# Mutational analysis of a minibinder against a bacteriophage protein

The surface covered by the binder consisted of an exposed β-strand edge, neighbouring hydrophobic side chains and several loops on a bacteriophage protein from Enterobacterales. The binder was a 71-residue miniprotein. All structures and binding outcomes were predictions from modelled interfaces, not measurements.

Target sequence: MNEQFYSLPLVASVPDQDMTVGFDGNFFSVRVFFSTTTHLWWLELSSVDMAVTLSQIVLRPNVMHGLSGKVPGYAGSASIGMVTRRSGAVYGSIDAFAGDFGLFIADTVTV

Starting binder: SPLFEIELEDGPDGRPNLFAVFFNDLESIGKAIEVLEEALRNEDDDDRRALIRQILTVLRARYARVAAEQQ

Backbone model:
């Protein structure tokens, strides 16, 4: 089995940003924000019109969260999460996505 | 600076696969629409054209909603 990674291009050092994502024929909104109170990064999945919150996830280094059951109509094996890009990565910082981590969708490609 | 990412590649089942990310501001959505309208004019594959049209439908709806919220 092979995994394919799709990078979500977060703007560096922006503490709260949202984007529309299309993946495998499914569209949804992703909001990524940093809590200065708890020093945690959050990922919020919403319907594409942002009217319905689908999931709120605490992002942790190298922990992936399955999209099946969170994104309506999606029944595949893909997951979303933050991944370490270099040693010495600092998670609890507003700058975490400026080079230390990336946000990815990971999908298993079956031959 | 990049305002969006769009990848349209053949999937493992031989059908076109889509990955697209758009920031939800009018400039980003508007530029994505322009790029995809140009891509549609140049695309000969029916399945790829269908995916581009699907993306455009979502983007145009999003553009209209964001524009209305800024009034």
């Amino acid at each position: 089995m092979n995994e394919q990674f799709y990078s979500l291009p977060l703007v560096a050092s922006v503490p709260d940003q949202d984007m529309t994502v299309g993946f495998d024929g499914n569209f949804f909104s992703v909001r990524v924000f940093f809590s200065t109170t708890t020093h945690l990064w959050w990922l919020e999945l919403s319907s594409v019109d942002m009217a319905v919150t689908l999931s709120q996830i605490v992002l942790r280094p190298n922990v992936m969260h399955g999209l099946s059951g969170k994104v309506p109509g999606y029944a595949g094996s893909a997951s979303i999460g933050m991944v370490t890009r270099r040693s010495g990565a600092v998670y609890g910082s507003i700058d975490a996505f400026a080079g230390d981590f990336g946000l990815f969708i990971a999908d298993t490609v079956t031959v | 600076s990049p305002l969006f990412e769009i990848e349209l590649e053949d999937g493992p089942d031989g059908r076109p696969n889509l990955f697209a990310v758009f920031f939800n501001d009018l400039e980003s959505i508007g530029k994505a629409i322009e790029v995809l309208e140009e891509a549609l004019r140049n695309e000969d594959d029916d399945d790829r054209r269908a995916l581009i049209r699907q993306i455009l439908t979502v983007l145009r709806a999003r553009y209209a909603r964001v524009a209305a919220e800024q009034q």

In the starting model, the binder's second strand paired with the target through backbone hydrogen bonds, from Leu18, Ala20 and Phe22 to target Asp24, Gly22 and Thr20, respectively. The intervening binder residues, Phe19, Val21 and Phe23, covered target Tyr6, Leu8, Pro9, Val11 and Met19, while the second helix lay over target Phe27. Each design was made from, and compared with, the parent sequence, meaning the best design up to that point.

## The pairing strand and the helix over target Phe27

In comparison to the parent sequence, the binder carrying F23W showed a loss of predicted affinity. Binder Phe23, at the end of the second strand, had rested against target Val11 and Met19. The variant could not be placed reliably, so poor accommodation of the larger indole ring was only an inference.

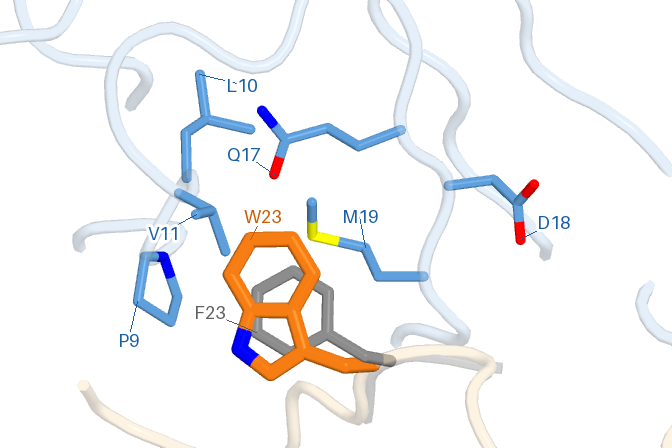
F23W is shown with the old side chain in gray, the new one in orange and target residues, including Pro9, Val11 and Met19, in blue. Here and below, any dashes link polar atoms that lie close in one sampled model; a bond that most other predictions lack is treated as absent in the text.

The binder with I55A was predicted to outbind the parent sequence by a wide margin. Ile55, in the second helix, had pressed against target Phe27, which alanine only grazed. Elsewhere, binder Pro12 gained contact with target Asp107, and binder Asn17 met target Asp24 and hydrogen-bonded to its backbone. Removing bulk may have let the binder settle more favorably. I55A was carried forward.

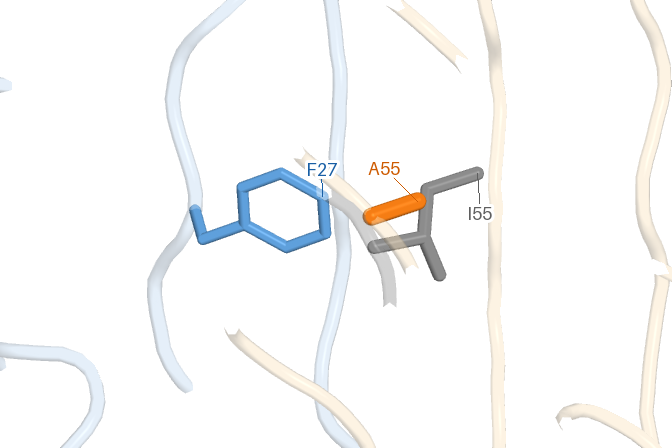
I55A is shown beside target Phe27.

Introducing A20G left predicted affinity about the same. Glycine preserved the backbone hydrogen bond from the middle of the second strand to target Gly22, suggesting that the alanine methyl group contributed little. The parent sequence kept Ala20.

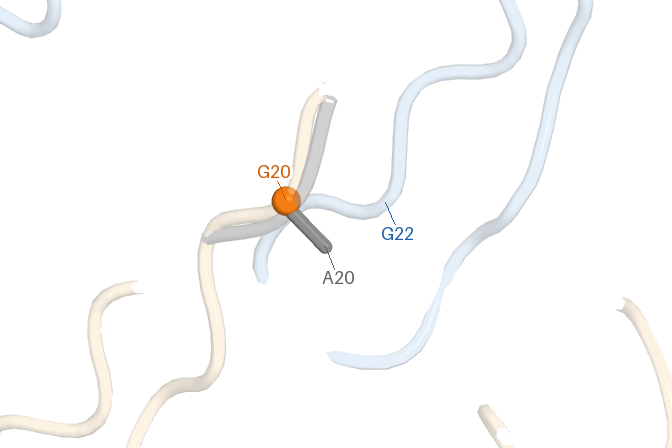
A20G is shown beside target Gly22.

A20R greatly weakened predicted binding. Alanine had paired with target Gly22, whereas the arginine variant gave no dependable arrangement of the complex. A long, charged side chain was probably difficult to fit where the two backbones met.

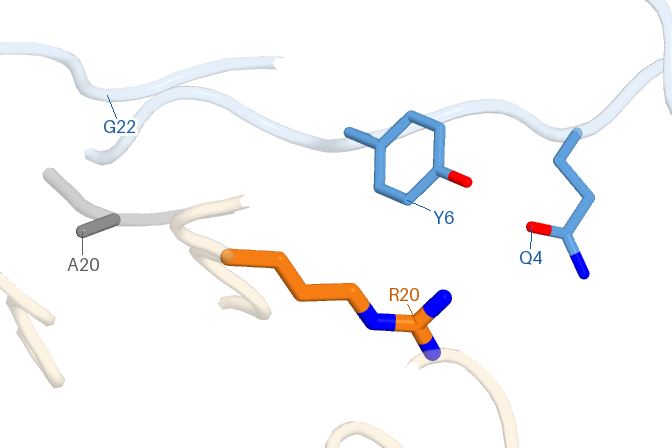
A20R is shown with target Gln4, Tyr6 and Gly22.

With V21E and Q54M, the binder was predicted to hold the target far less firmly. Binder Val21 had contacted target Pro9, Met19 and Val21, while Gln54 in the second helix had touched target Gly25 and Phe27 and hydrogen-bonded to the Gly25 backbone. The variant's placement was uncertain. Burying a carboxylate among nonpolar groups and losing a hydrogen bond were both plausible costs, but neither mutation was tested alone.

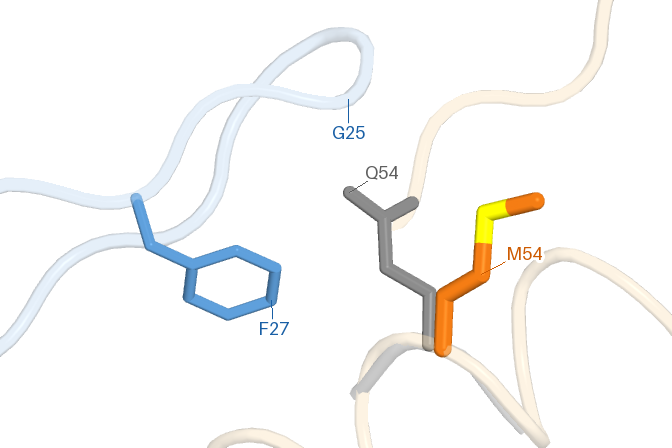
Q54M is shown near target Gly25 and Phe27, with the variant laid onto the earlier design's pose.

Had V58L been adopted, the target would have been held much more weakly, according to the prediction. Val58, in the second helix, had leaned on target Phe27, and no trustworthy complex emerged with leucine. Together with I55A, this suggested that the helix face had little room for larger side chains.

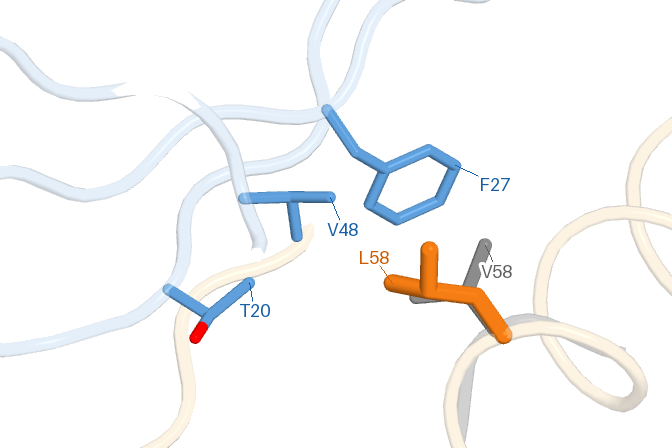
V58L is shown with target Thr20, Phe27 and Val48.

## Contacts around target Gln4, Tyr6 and Asp18

Relative to the parent sequence, the binder carrying E9S and N24S lost predicted affinity. Glu9, in the first strand, had only brushed target Gln4, and serine lay just within reach of Gln4 and Tyr6. Asn24, in the loop after the second strand, had hydrogen-bonded to target Asp18 and Thr20; serine made neither bond. Binder Arg62 also lost its bond to the backbone of target Val48. The contacts pointed toward N24S, although this design alone could not separate the mutations.

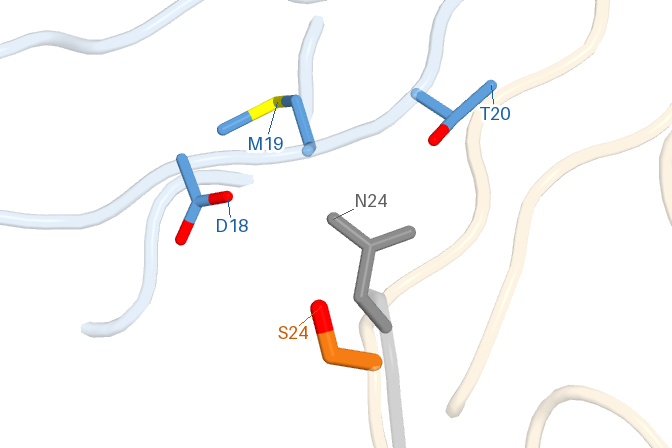
N24S is shown with target Asp18, Met19 and Thr20.

The binder with F19I was computed to underperform the parent sequence severely. Phe19, in the second strand, had lain against target Tyr6, Ser7 and Leu8, but the variant's binding mode was unresolved. Isoleucine, although hydrophobic, probably lacked the reach and flat face of the ring.

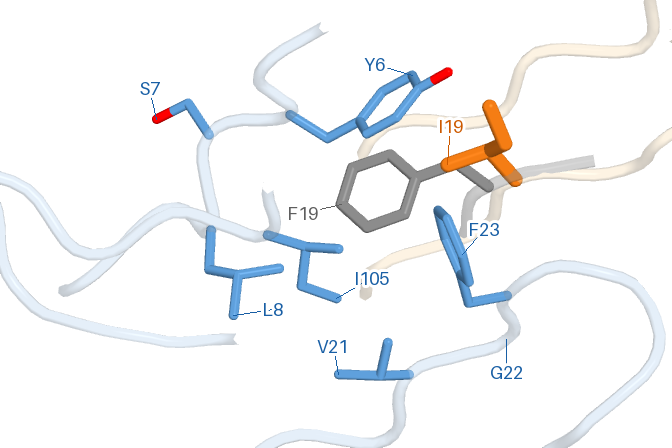
F19I is shown among target residues including Tyr6, Leu8, Phe23 and Ile105.

Introducing E9S alone kept predicted affinity roughly level. A marginal contact with target Gln4 gave way to one with Tyr6, and binder Pro12 lost contact with target Asp107. This neutral result implicated N24S in the earlier double mutant's loss. E9S was not retained.

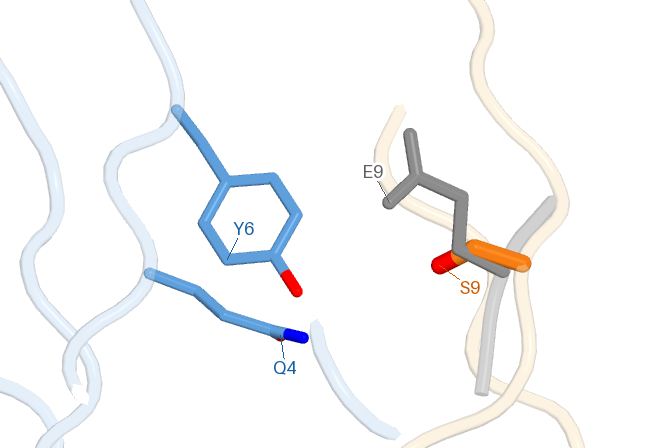
E9S is shown with target Gln4 and Tyr6.

F19R sharply weakened modelled binding. The ring that had covered target Tyr6, Ser7 and Leu8 was gone, and the variant could not be positioned with confidence. This largely nonpolar site presumably offered little compensation for stripping water from a charged guanidinium group.

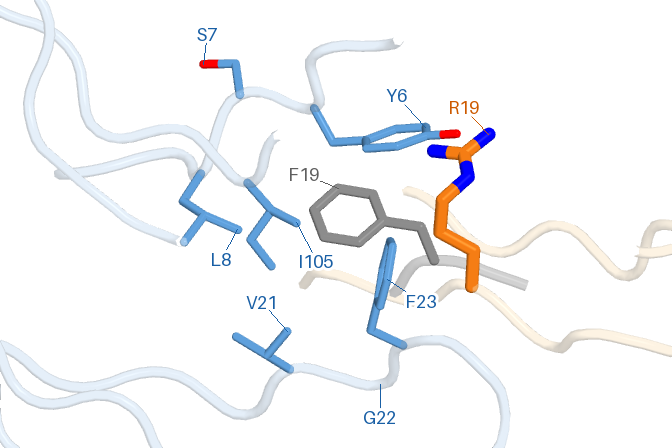
F19R is shown among target residues including Tyr6, Ser7, Leu8 and Ile105.

With D10S, the binder was expected to hold the target less firmly. Both aspartate and serine at this first-strand position made only glancing contact with target Gln4, and binder Arg65 gained a contact with target Asp49. The contacts did not explain the loss.

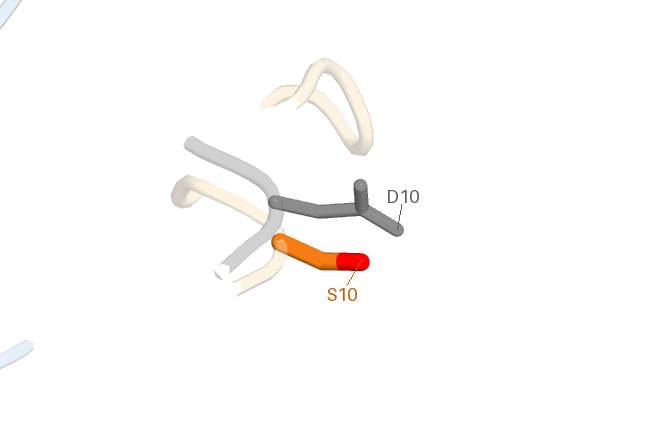
D10S is shown with no target residue close enough to be drawn.

Adopting F19W was predicted to leave the target more weakly held. Tryptophan kept target Tyr6 and Leu8, lost Ser7, and reached target Val21, Phe23 and Ile105. Binder Glu9 gained a hydrogen bond to target Tyr6 and binder Asn24 met target Met19, but binder Pro12 and Asn17 lost their packing against target Asp107 and Asp24, respectively. The larger ring may have shifted the binder, so that touching more residues did not produce a better fit.

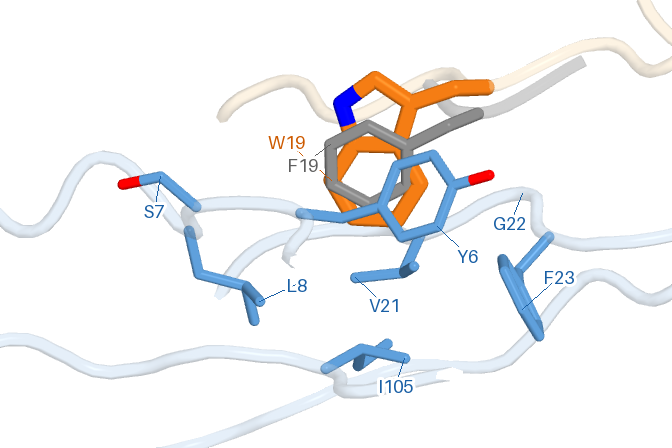
F19W is shown among target residues including Tyr6, Leu8, Val21, Phe23 and Ile105.

## Along the target edge from Gln17 to Asp24

Compared with the parent sequence, the binder carrying A20V showed a gain in predicted affinity. The backbone hydrogen bond to target Gly22 persisted, and no new contact accounted for the gain. Valine favors β-strand geometry and may have steadied the pairing at a position that tolerated glycine and alanine but not the much longer arginine. A20V joined I55A in the parent sequence.

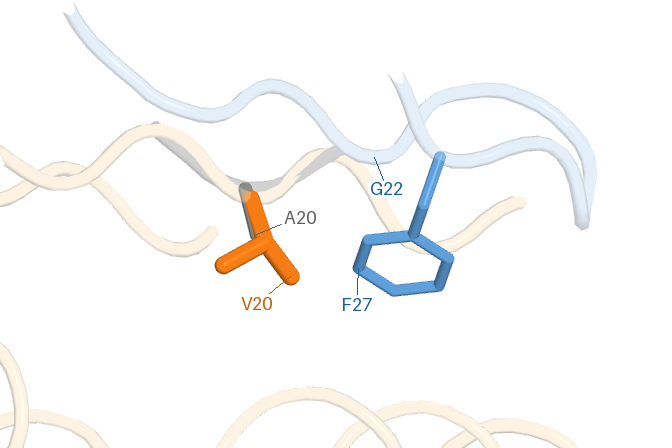
A20V is shown with target Gly22 and Phe27.

The binder with N24T fell far short of the parent sequence in predicted binding. Threonine stayed near target Asp18 and Thr20 but lost the hydrogen bonds that asparagine had made to them, and a new bond from binder Arg62 to target Thr20 did not compensate. As with serine, a short hydroxyl side chain apparently could not replace the amide.

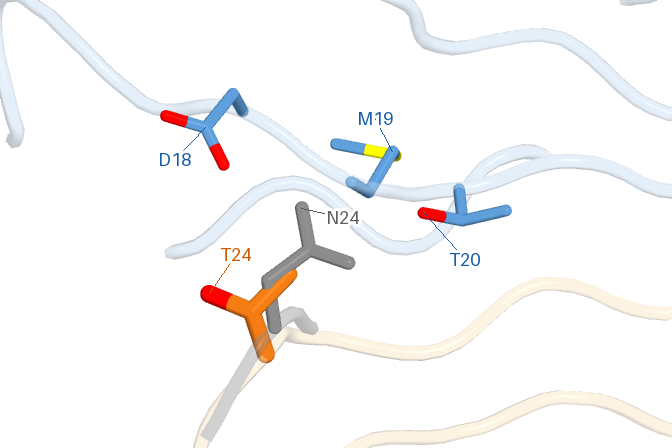
N24T is shown with target Asp18, Met19 and Thr20.

Introducing F22V raised predicted affinity. Valine kept the second strand's backbone hydrogen bond to target Thr20 while giving up the ring's contact with that residue. Binder Asn24 and Arg62 gained contacts with target Met19 and Met50, respectively. A compact, strand-favoring residue may have allowed its surroundings to fit more closely. F22V was carried forward.

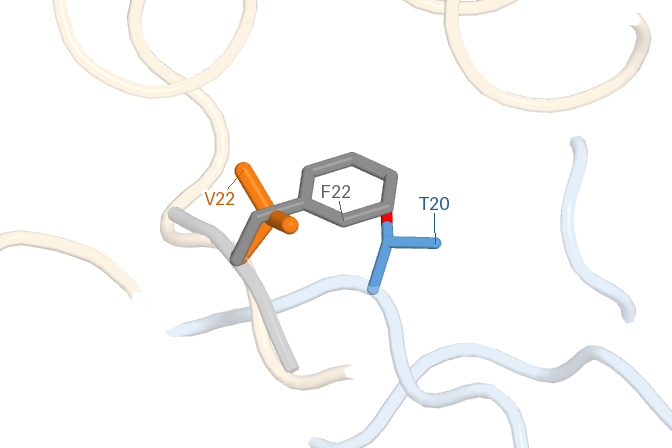
F22V is shown beside target Thr20.

N17K and F23L together strengthened predicted binding. At one end of the second strand, Asn17 had hydrogen-bonded to target Tyr6 and the Asp24 backbone, whereas lysine only skirted target Asp24 and Asp107. At the other, binder Phe23 had covered target Pro9, Val11, Gln17 and Met19, whereas leucine lightly touched Val11, Gln17, Asp18 and Met19. Binder Leu3 and Val21 gained contacts with target Leu10 and Leu8, respectively. Attraction between lysine and the aspartates, or an easier fit for leucine, could have contributed, but their effects were not separated. Both mutations were kept.

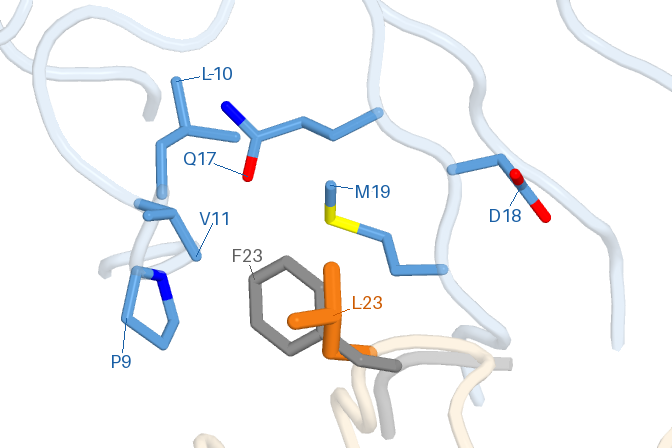
F23L is shown among target residues including Pro9, Val11, Gln17 and Met19.

## The interface as a whole

The best design carried N17K, A20V, F22V, F23L and I55A. It was predicted to bind far better than the starting binder, and its interface was modelled with confidence.

Final binder: SPLFEIELEDGPDGRPKLFVVVLNDLESIGKAIEVLEEALRNEDDDDRRALIRQALTVLRARYARVAAEQQ

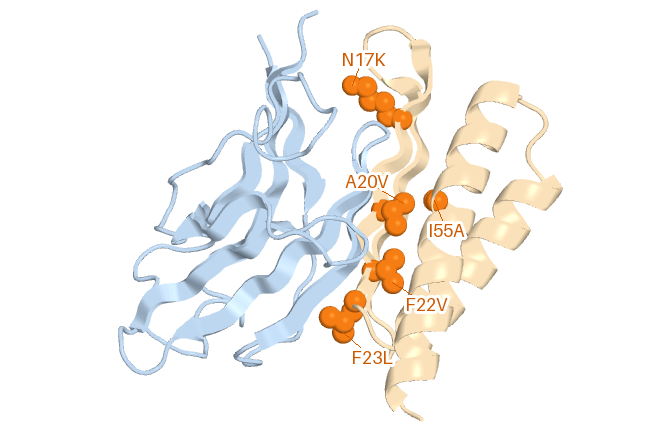
The final complex is shown with the target in pale blue, the binder in pale orange and side chains that differ from the start as orange spheres.

The predictions favored a binder that paired its backbone with target Gly22 and Thr20, using compact valines at binder positions 20 and 22. Binder position 19 preferred phenylalanine against target Tyr6 and Leu8 over isoleucine, arginine or tryptophan. Position 24 preferred asparagine, whose bonds to target Asp18 and Thr20 neither serine nor threonine reproduced. Over target Phe27, the helix did best with small nonpolar residues, Ala55 and Val58.

Support for the binder's hydrophobic Val21 and hydrogen-bonding Gln54, and for Lys17 and Leu23, came only from paired mutations. The predictions argued against arginine in the middle of the pairing strand, tryptophan at binder position 23, extra bulk on the helix face and, for unexplained reasons, serine in place of binder Asp10. Overall, they favored well-fitting side chains around an intact strand pairing over greater side-chain size.